The target is Carboxymuconolactone decarboxylase-like domain-containing protein.

Target sequence: MARIEPLTIENASPAGAEILSAIKGKIGMVPNIYAAMAHSPAALSAKLSFDEAFGKSTLSAAVKEQLALAIAGANSCDYCASAHTAIGKGAGLDENELGSNLAGNASDPKVQALLTLAKNIVATQGNLSDDQVAQAREAGVTDAELVEVVATVAINIFTNYFNHIAATDIDFPVVSTETVAS

Starting binder sequence: DRFDDDDDRDDESTREEMRLLLRNFRDAVEEARDNGNIEEIHRASWVFYQLLQYFSGDEDFEDLMEEAEDLIRFAQRVAEDMERELEARRSR

Predicted structure:
């Protein structure tokens, strides 16, 4: 089923095995996305380092998950939709809100502006009009948040595209993007 | 209350958010243990670890991060105990 076979700690390169062992030691398992990505220890290391550094963002954990869902919906990534729904639930978001976020909608007006901004970035490859940027600023999106939404889009595209190429088997409760795909 | 937007309140709101994450994770681990679902303990641990990255390295929340790490270790011990019980049953 998967195009890129998930590695085990035993059959990974030494550098890959070190990373996968650290993940398993911390959480007791290795998610399929990381096990497949470990074919390139450099790419996996870069992804994990980005997440660690970006944890200090001004965007909250919940907002970054809402953004991740909107981006997964826009890019039709069921793996990412499934994983980020699980994370969003852990962050205290209810299932109705998470389902709305997958479709690019949010109950909070400022979060809506952030999701709209992210979807516009995905749809235009970052070539937003002055009016689109002005709309985000009018809704209270700051310069720091503009930068962080770009970063969030980029890292989610990386995982969306990786999971499409790899045909990664979903190891979370499945959430389909079929009903929200644009 | 409309003018109470200083940093202390933001920190307490952030601490309340982290306490919710701790509760949600503990509840998920205990439910998975009660249901005999080892895989759900690991998935819950991964979810929790993703969320903790937002608080990592901030000394204002170091006490809660220590609690979080203890809780991850608790989850791993629960999973290990369940694995040993499963293996013991297969061997008999």
């Amino acid at each position: 089923m998967a195009r890129i076979e998930p590695l085990t700690i035993e059959n990974a390169s030494p550098a890959g095995a070190e990373i996968l062992s650290a993940i398993k030691g911390k959480i007791g398992m290795v998610p399929n996305i990381y096990a497949a990505m470990a074919h390139s220890p450099a790419a996996l290391s870069a992804k994990l380092s980005f997440d660690e550094a970006f944890g200090k963002s001004t965007l909250s954990a919940a907002v970054k998950e809402q953004l991740a869902l909107a981006i997964a919906g826009a890019n039709s990534c069921d793996y990412c939709a499934s994983a980020h729904t699980a994370i969003g639930k852990g962050a205290g978001l209810d299932e109705n809100e998470l389902g709305s976020n997958l479709a690019g909608n949010a109950s909070d007006p400022k979060v809506q502006a952030l999701l709209t901004l992210a979807k516009n970035i995905v749809a235009t490859q970052g070539n937003l009009s002055d009016d689109q940027v002005a709309q985000a600023r009018e809704a209270g999106v700051t310069d720091a948040e503009l930068v962080e939404v770009v970063a969030t889009v980029a890292i989610n595209i990386f995982t969306n595209y990786f999971n499409h190429i790899a045909a990664t088997d979903i190891d979370f409760p499945v959430v389909s993007t079929e009903t929200v795909a644009s | 209350d409309r003018f109470d937007d200083d940093d202390d309140r933001d920190d307490e709101s952030t601490r309340e958010e982290m306490r919710l994450l701790l509760r949600n994770f503990r509840d998920a681990v205990e439910e998975a243990r009660d249901n005999g679902n080892i895989e759900e303990i690991h998935r819950a641990s991964w979810v929790f670890y993703q969320l903790l990255q937002y608080f990592s390295g901030d000394e204002d929340f170091e006490d809660l991060m220590e609690e979080a790490e203890d809780l991850i270790r608790f989850a791993q011990r629960v999973a290990e105990d369940m694995e040993r019980e499963l293996e013991a049953r297969r061997s008999r």

Nothing here has been measured: every structure and outcome is a computed prediction.

## Binder positions 24 and 76

Do p.Asn24Gly and p.Gln76Asp together make a better, worse or equivalent binder? A worse one, by prediction. In helix 1, Asn24 hydrogen-bonds to the backbone of target Gly90, a link glycine loses. In helix 3, Gln76 bonds to the backbone of target Gly25 and Lys26, which the shorter aspartate does not. Either loss could be responsible.

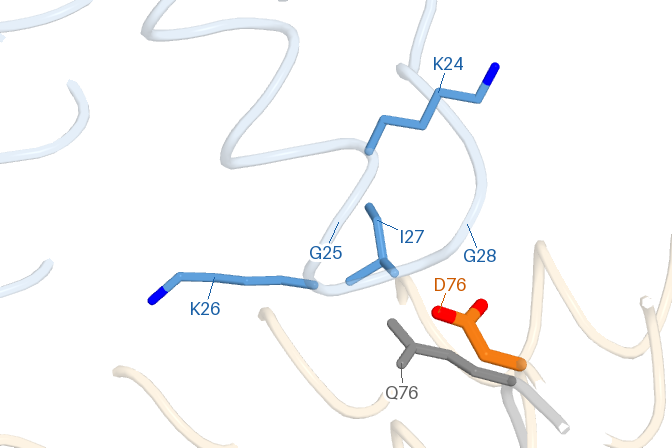
Close-up of p.Gln76Asp, with the old side chain gray, the new one orange and target residues Lys24 to Gly28 blue. Only one of the repeated predictions is pictured each time, with dashes for its possible hydrogen bonds; the discussion ignores those that don't recur across predictions.

## Binder position 51

Which binds more tightly, the p.Leu51Gln mutant or the current lead, still the starting design? The lead is predicted to, by a wide margin. Leu51, in helix 2, rests against target Ile87, Gly90 and Ala91. Glutamine loses Ala91 and puts a polar amide on a nonpolar patch, probably at a cost in shed water.

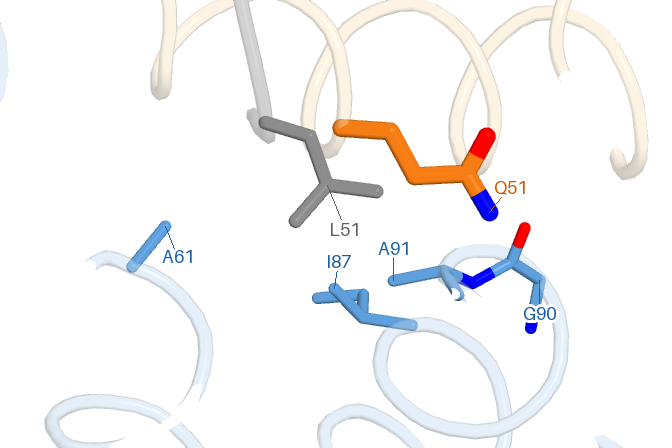
p.Leu51Gln beside target Ala61, Ile87, Gly90 and Ala91.

## Binder position 50

Does p.Gln50Glu push affinity up or down? Up, in the model. This helix 2 position keeps its contact with target Ile87 and gains a hydrogen bond to target Tyr34. A carboxylate is a strong acceptor for a tyrosine hydroxyl, which may explain the gain. The change carries forward.

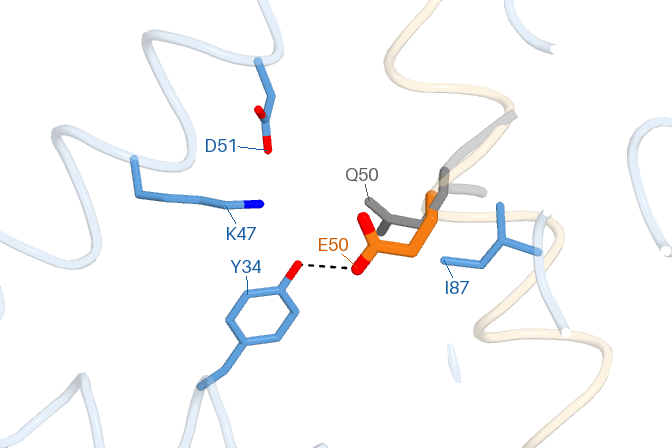
p.Gln50Glu among target Tyr34, Lys47, Asp51 and Ile87.

## Binder position 54

Is the p.Tyr54Asn mutant at least as good as the current lead? Yes, and it is predicted to surpass it. Tyr54, in helix 2, lies against target Ala61, Lys64 and Glu65, hydrogen-bonding to the last. Asparagine keeps Ala61 and bonds to Lys64 instead. A compact polar group seems to suit this charged spot, and the change joins the lead.

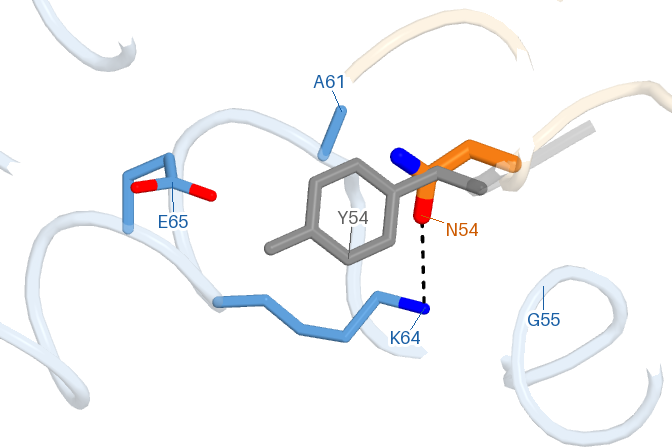
p.Tyr54Asn near target Ala61, Lys64 and Glu65.

## Binder position 46

Is p.Trp46Val better, worse or equivalent? Worse, as computed. Trp46, in helix 2, spans target Ile27, Pro31, Asp171 and Phe172. Valine trades Asp171 for Met29, while binder His42 and Arg43 lose their packing against target Gly28 and Phe172, respectively. Valine is probably too small to fill this largely hydrophobic site.

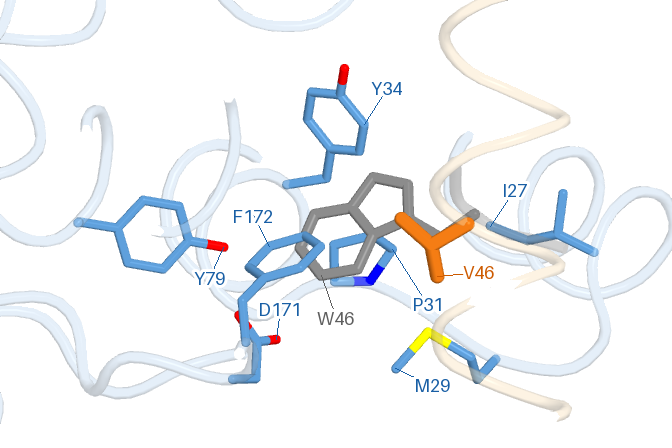
p.Trp46Val amid target Ile27, Met29, Pro31, Asp171 and Phe172.

## Binder positions 49 and 53

Which binds more tightly, the current lead or a mutant with p.Tyr49Trp and p.Gln53Phe? The mutant, by prediction. Both positions lie in helix 2. Tryptophan keeps the tyrosine's contacts with target Lys26 and Ile27 and adds Ile23 and Tyr34. Phenylalanine extends the glutamine's contact with target Asp51 to Glu52. The larger rings plausibly bury more surface, though their contributions cannot be separated. Both carry forward.

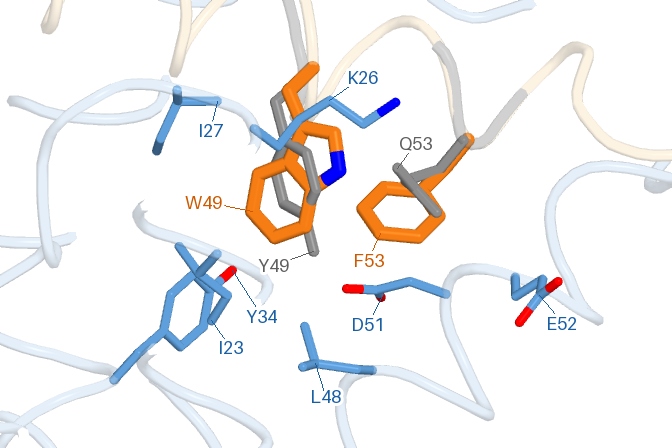
p.Tyr49Trp and p.Gln53Phe with target Ile23, Lys26, Ile27, Tyr34, Asp51 and Glu52.

## Binder positions 9 and 76

Do p.Arg9Val and p.Gln76Val move affinity up or down? Down, the model suggests. Position 9, in a loop, has no lasting target contact with either side chain. Gln76 now touches target Ile27 and hydrogen-bonds to the backbone of Ile27 and Gly28, whereas valine only grazes Gly25. Those lost bonds are the likelier cause, though not an isolated one.

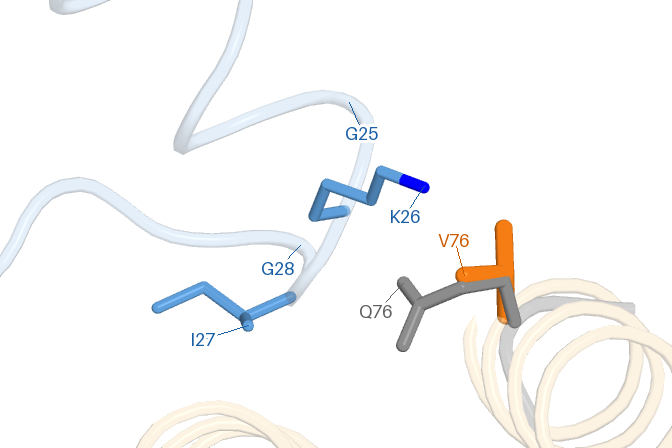
p.Gln76Val beside target Gly25 to Gly28.

## Binder positions 57 and 76

Does a mutant with p.Gly57Leu and p.Gln76Val at least match the current lead? No, it is expected to fall short. Gly57, in a loop, brushes target Lys56, and leucine finds no steady partner. Val76 again gives up the glutamine's backbone bonds. The recurrence points toward position 76, but losing a flexible loop glycine could also matter.

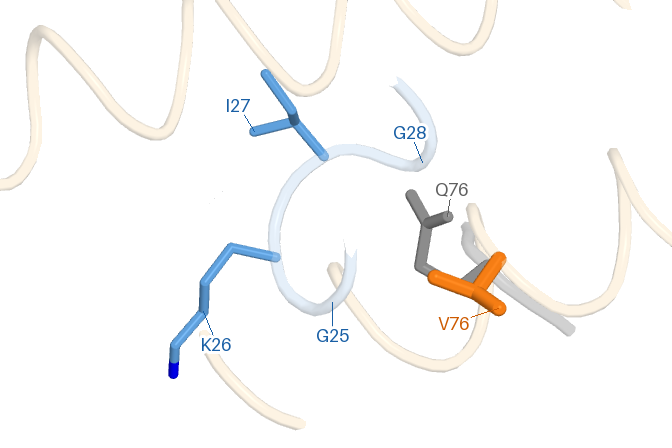
p.Gln76Val with target Gly25, Lys26, Ile27 and Gly28.

## Binder position 46 again

Does p.Trp46Phe give a better, worse or equivalent binder? A roughly equivalent one, by prediction. Phenylalanine keeps target Ile27, Pro31 and Phe172, gains Tyr34, and lets go of Met29 and Asp171. Set beside the valine result, this suggests that aromatic bulk matters more than the particular ring. The lead retains Trp46.

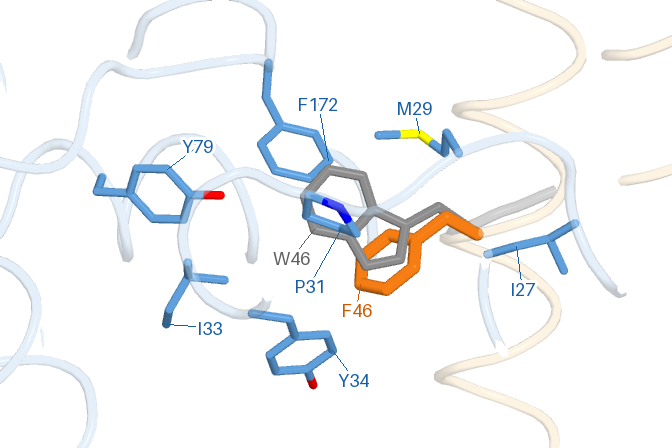
p.Trp46Phe amid target Ile27, Met29, Pro31, Tyr34 and Phe172.

## Binder position 69

Which holds the target more tightly, the p.Glu69Pro mutant or the current lead? The lead, as modelled. Glu69 only skims target Lys26, so proline has little direct contact to lose. But proline cannot donate a backbone hydrogen bond and may distort helix 3. That would fit binder Gln76, on the same helix, losing its bond to target Ile27.

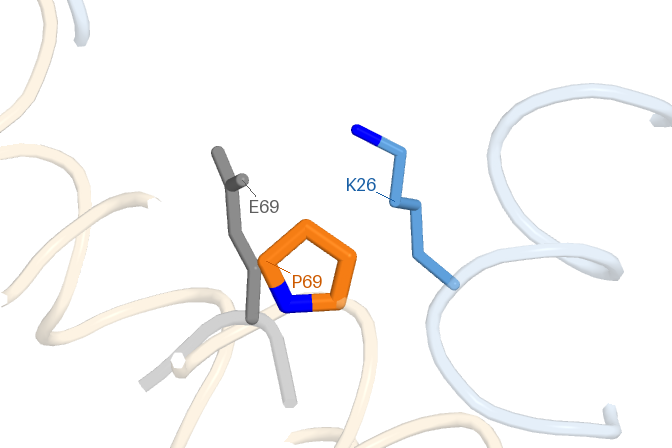
p.Glu69Pro near target Lys26.

## Binder position 21

Does p.Leu21Glu raise or lower affinity? Neither, it seems from the prediction. Leu21, in helix 1, leans on target Ala91, while glutamate makes only glancing contact with Ala61, Gly90 and Ala91. Binder Leu20 picks up target Gly92, perhaps compensating. The lead keeps Leu21.

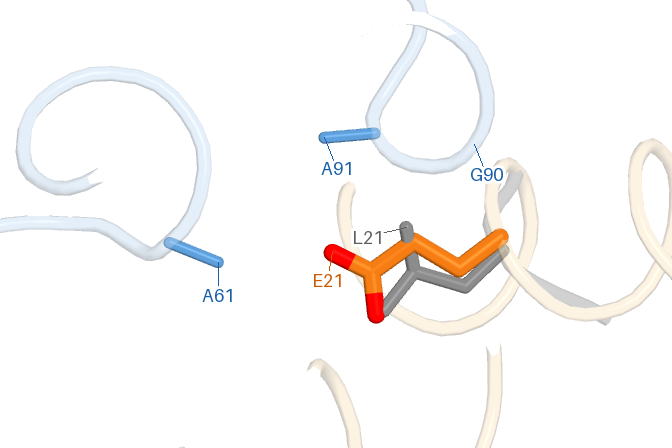
p.Leu21Glu near target Ala61, Gly90 and Ala91.

## Binder position 54 again

Is the p.Asn54Leu mutant at least as good as the current lead? No, it is predicted to fall far short. Leucine sits against target Ala61, Lys64 and Glu65, but bonds to Lys64 only through its backbone. Binder Glu17, Asn24 and His42 also lose hydrogen bonds to the target backbone. Unlike asparagine or tyrosine, leucine has no polar group to offer these charged neighbors, and it may shift the whole binder.

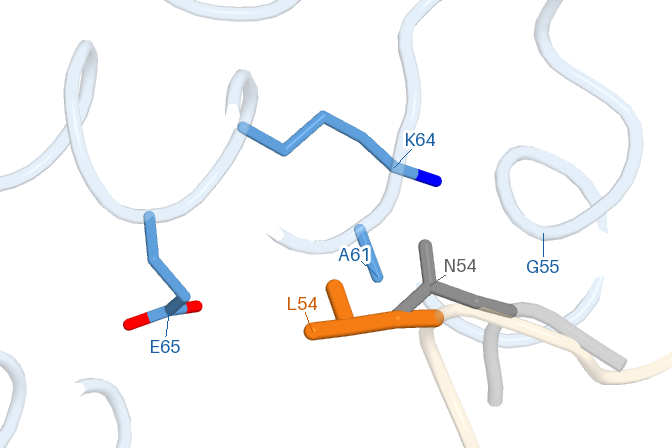
p.Asn54Leu beside target Ala61, Lys64 and Glu65.

## Binder positions 43 and 53

Are p.Arg43His and p.Phe53Leu together better, worse or equivalent? Worse, as computed. In helix 2, histidine keeps the arginine's contact with target Phe172 but loses its hydrogen bond to the Asp171 backbone. Leu53 holds target Asp51 but not Glu52. Both replacements have less reach, and either could account for the drop.

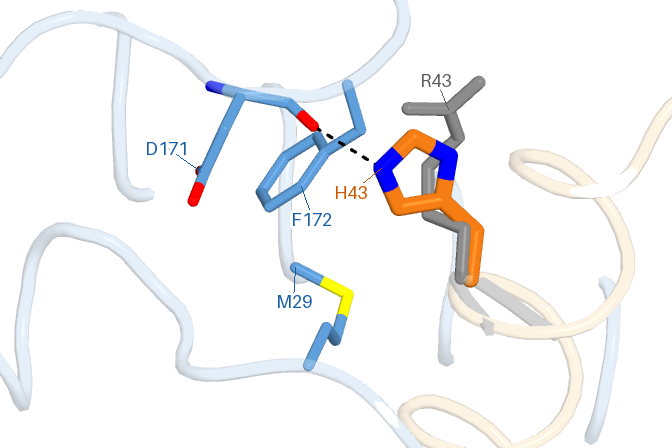
p.Arg43His with target Met29, Asp171 and Phe172.

## Binder position 55

Which binds more tightly, the p.Phe55Met mutant or the current lead? The lead is expected to. Phe55, in helix 2, makes only faint contact with target Gly55, and methionine makes no steady contact. The interface contacts do not explain this result; the ring may support the binder's own fold.

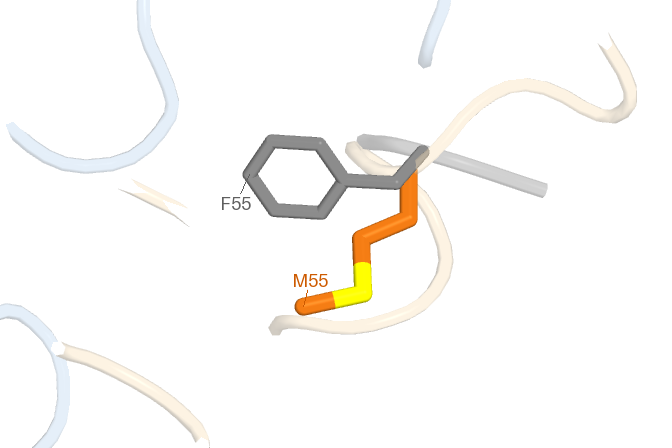
p.Phe55Met, with no target residue close enough to be drawn.

## Binder positions 42 and 50

Do p.His42Asn and p.Glu50Gln push affinity up or down? Down, by prediction. In helix 2, Asn42 stays against target Gly28 and Met29 but loses the histidine's hydrogen bond to the Ile27 backbone. Gln50 keeps target Ile87 and the Tyr34 bond, and removes a negative charge close to target Asp51. Since glutamine can also bond to Tyr34 here, glutamate's earlier advantage may lie in a stronger bond. Neither change can be blamed alone.

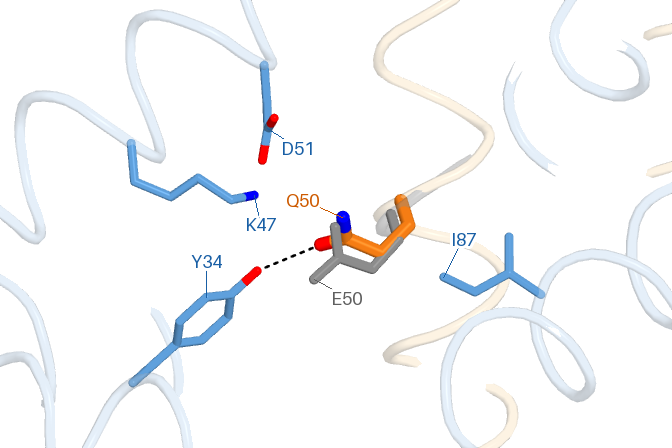
p.Glu50Gln among target Tyr34, Lys47, Asp51 and Ile87.

## What this target wants

The best design combines p.Tyr49Trp, p.Gln50Glu, p.Gln53Phe and p.Tyr54Asn. It is predicted to bind far better than the start, with a confidently modelled interface.

Final binder sequence: DRFDDDDDRDDESTREEMRLLLRNFRDAVEEARDNGNIEEIHRASWVFWELLFNFSGDEDFEDLMEEAEDLIRFAQRVAEDMERELEARRSR

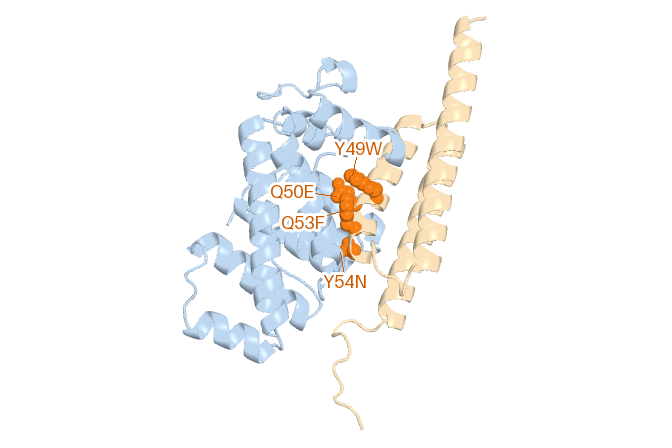
The final complex, with the target pale blue, the binder pale orange and side chains that differ from the start as orange spheres.

Binder helix 2 carries most of the interface. The predictions favor an aromatic ring at 46 against target Ile27, Pro31 and Phe172, and leucine at 51 against target Ile87, Gly90 and Ala91. They also favor Trp49 and Phe53, tested as a pair. Among polar positions, they prefer glutamate at 50 for target Tyr34, despite the nearby like charge, and asparagine at 54 for target Lys64.

Binder Asn24, His42, Arg43 and Gln76 hydrogen-bond to the target backbone and look worth keeping, although each was replaced only alongside another change. Position 21 tolerates glutamate. The predictions argue most strongly against glutamine at 51 and leucine at 54, and also against valine at 46, methionine at 55 and proline at 69.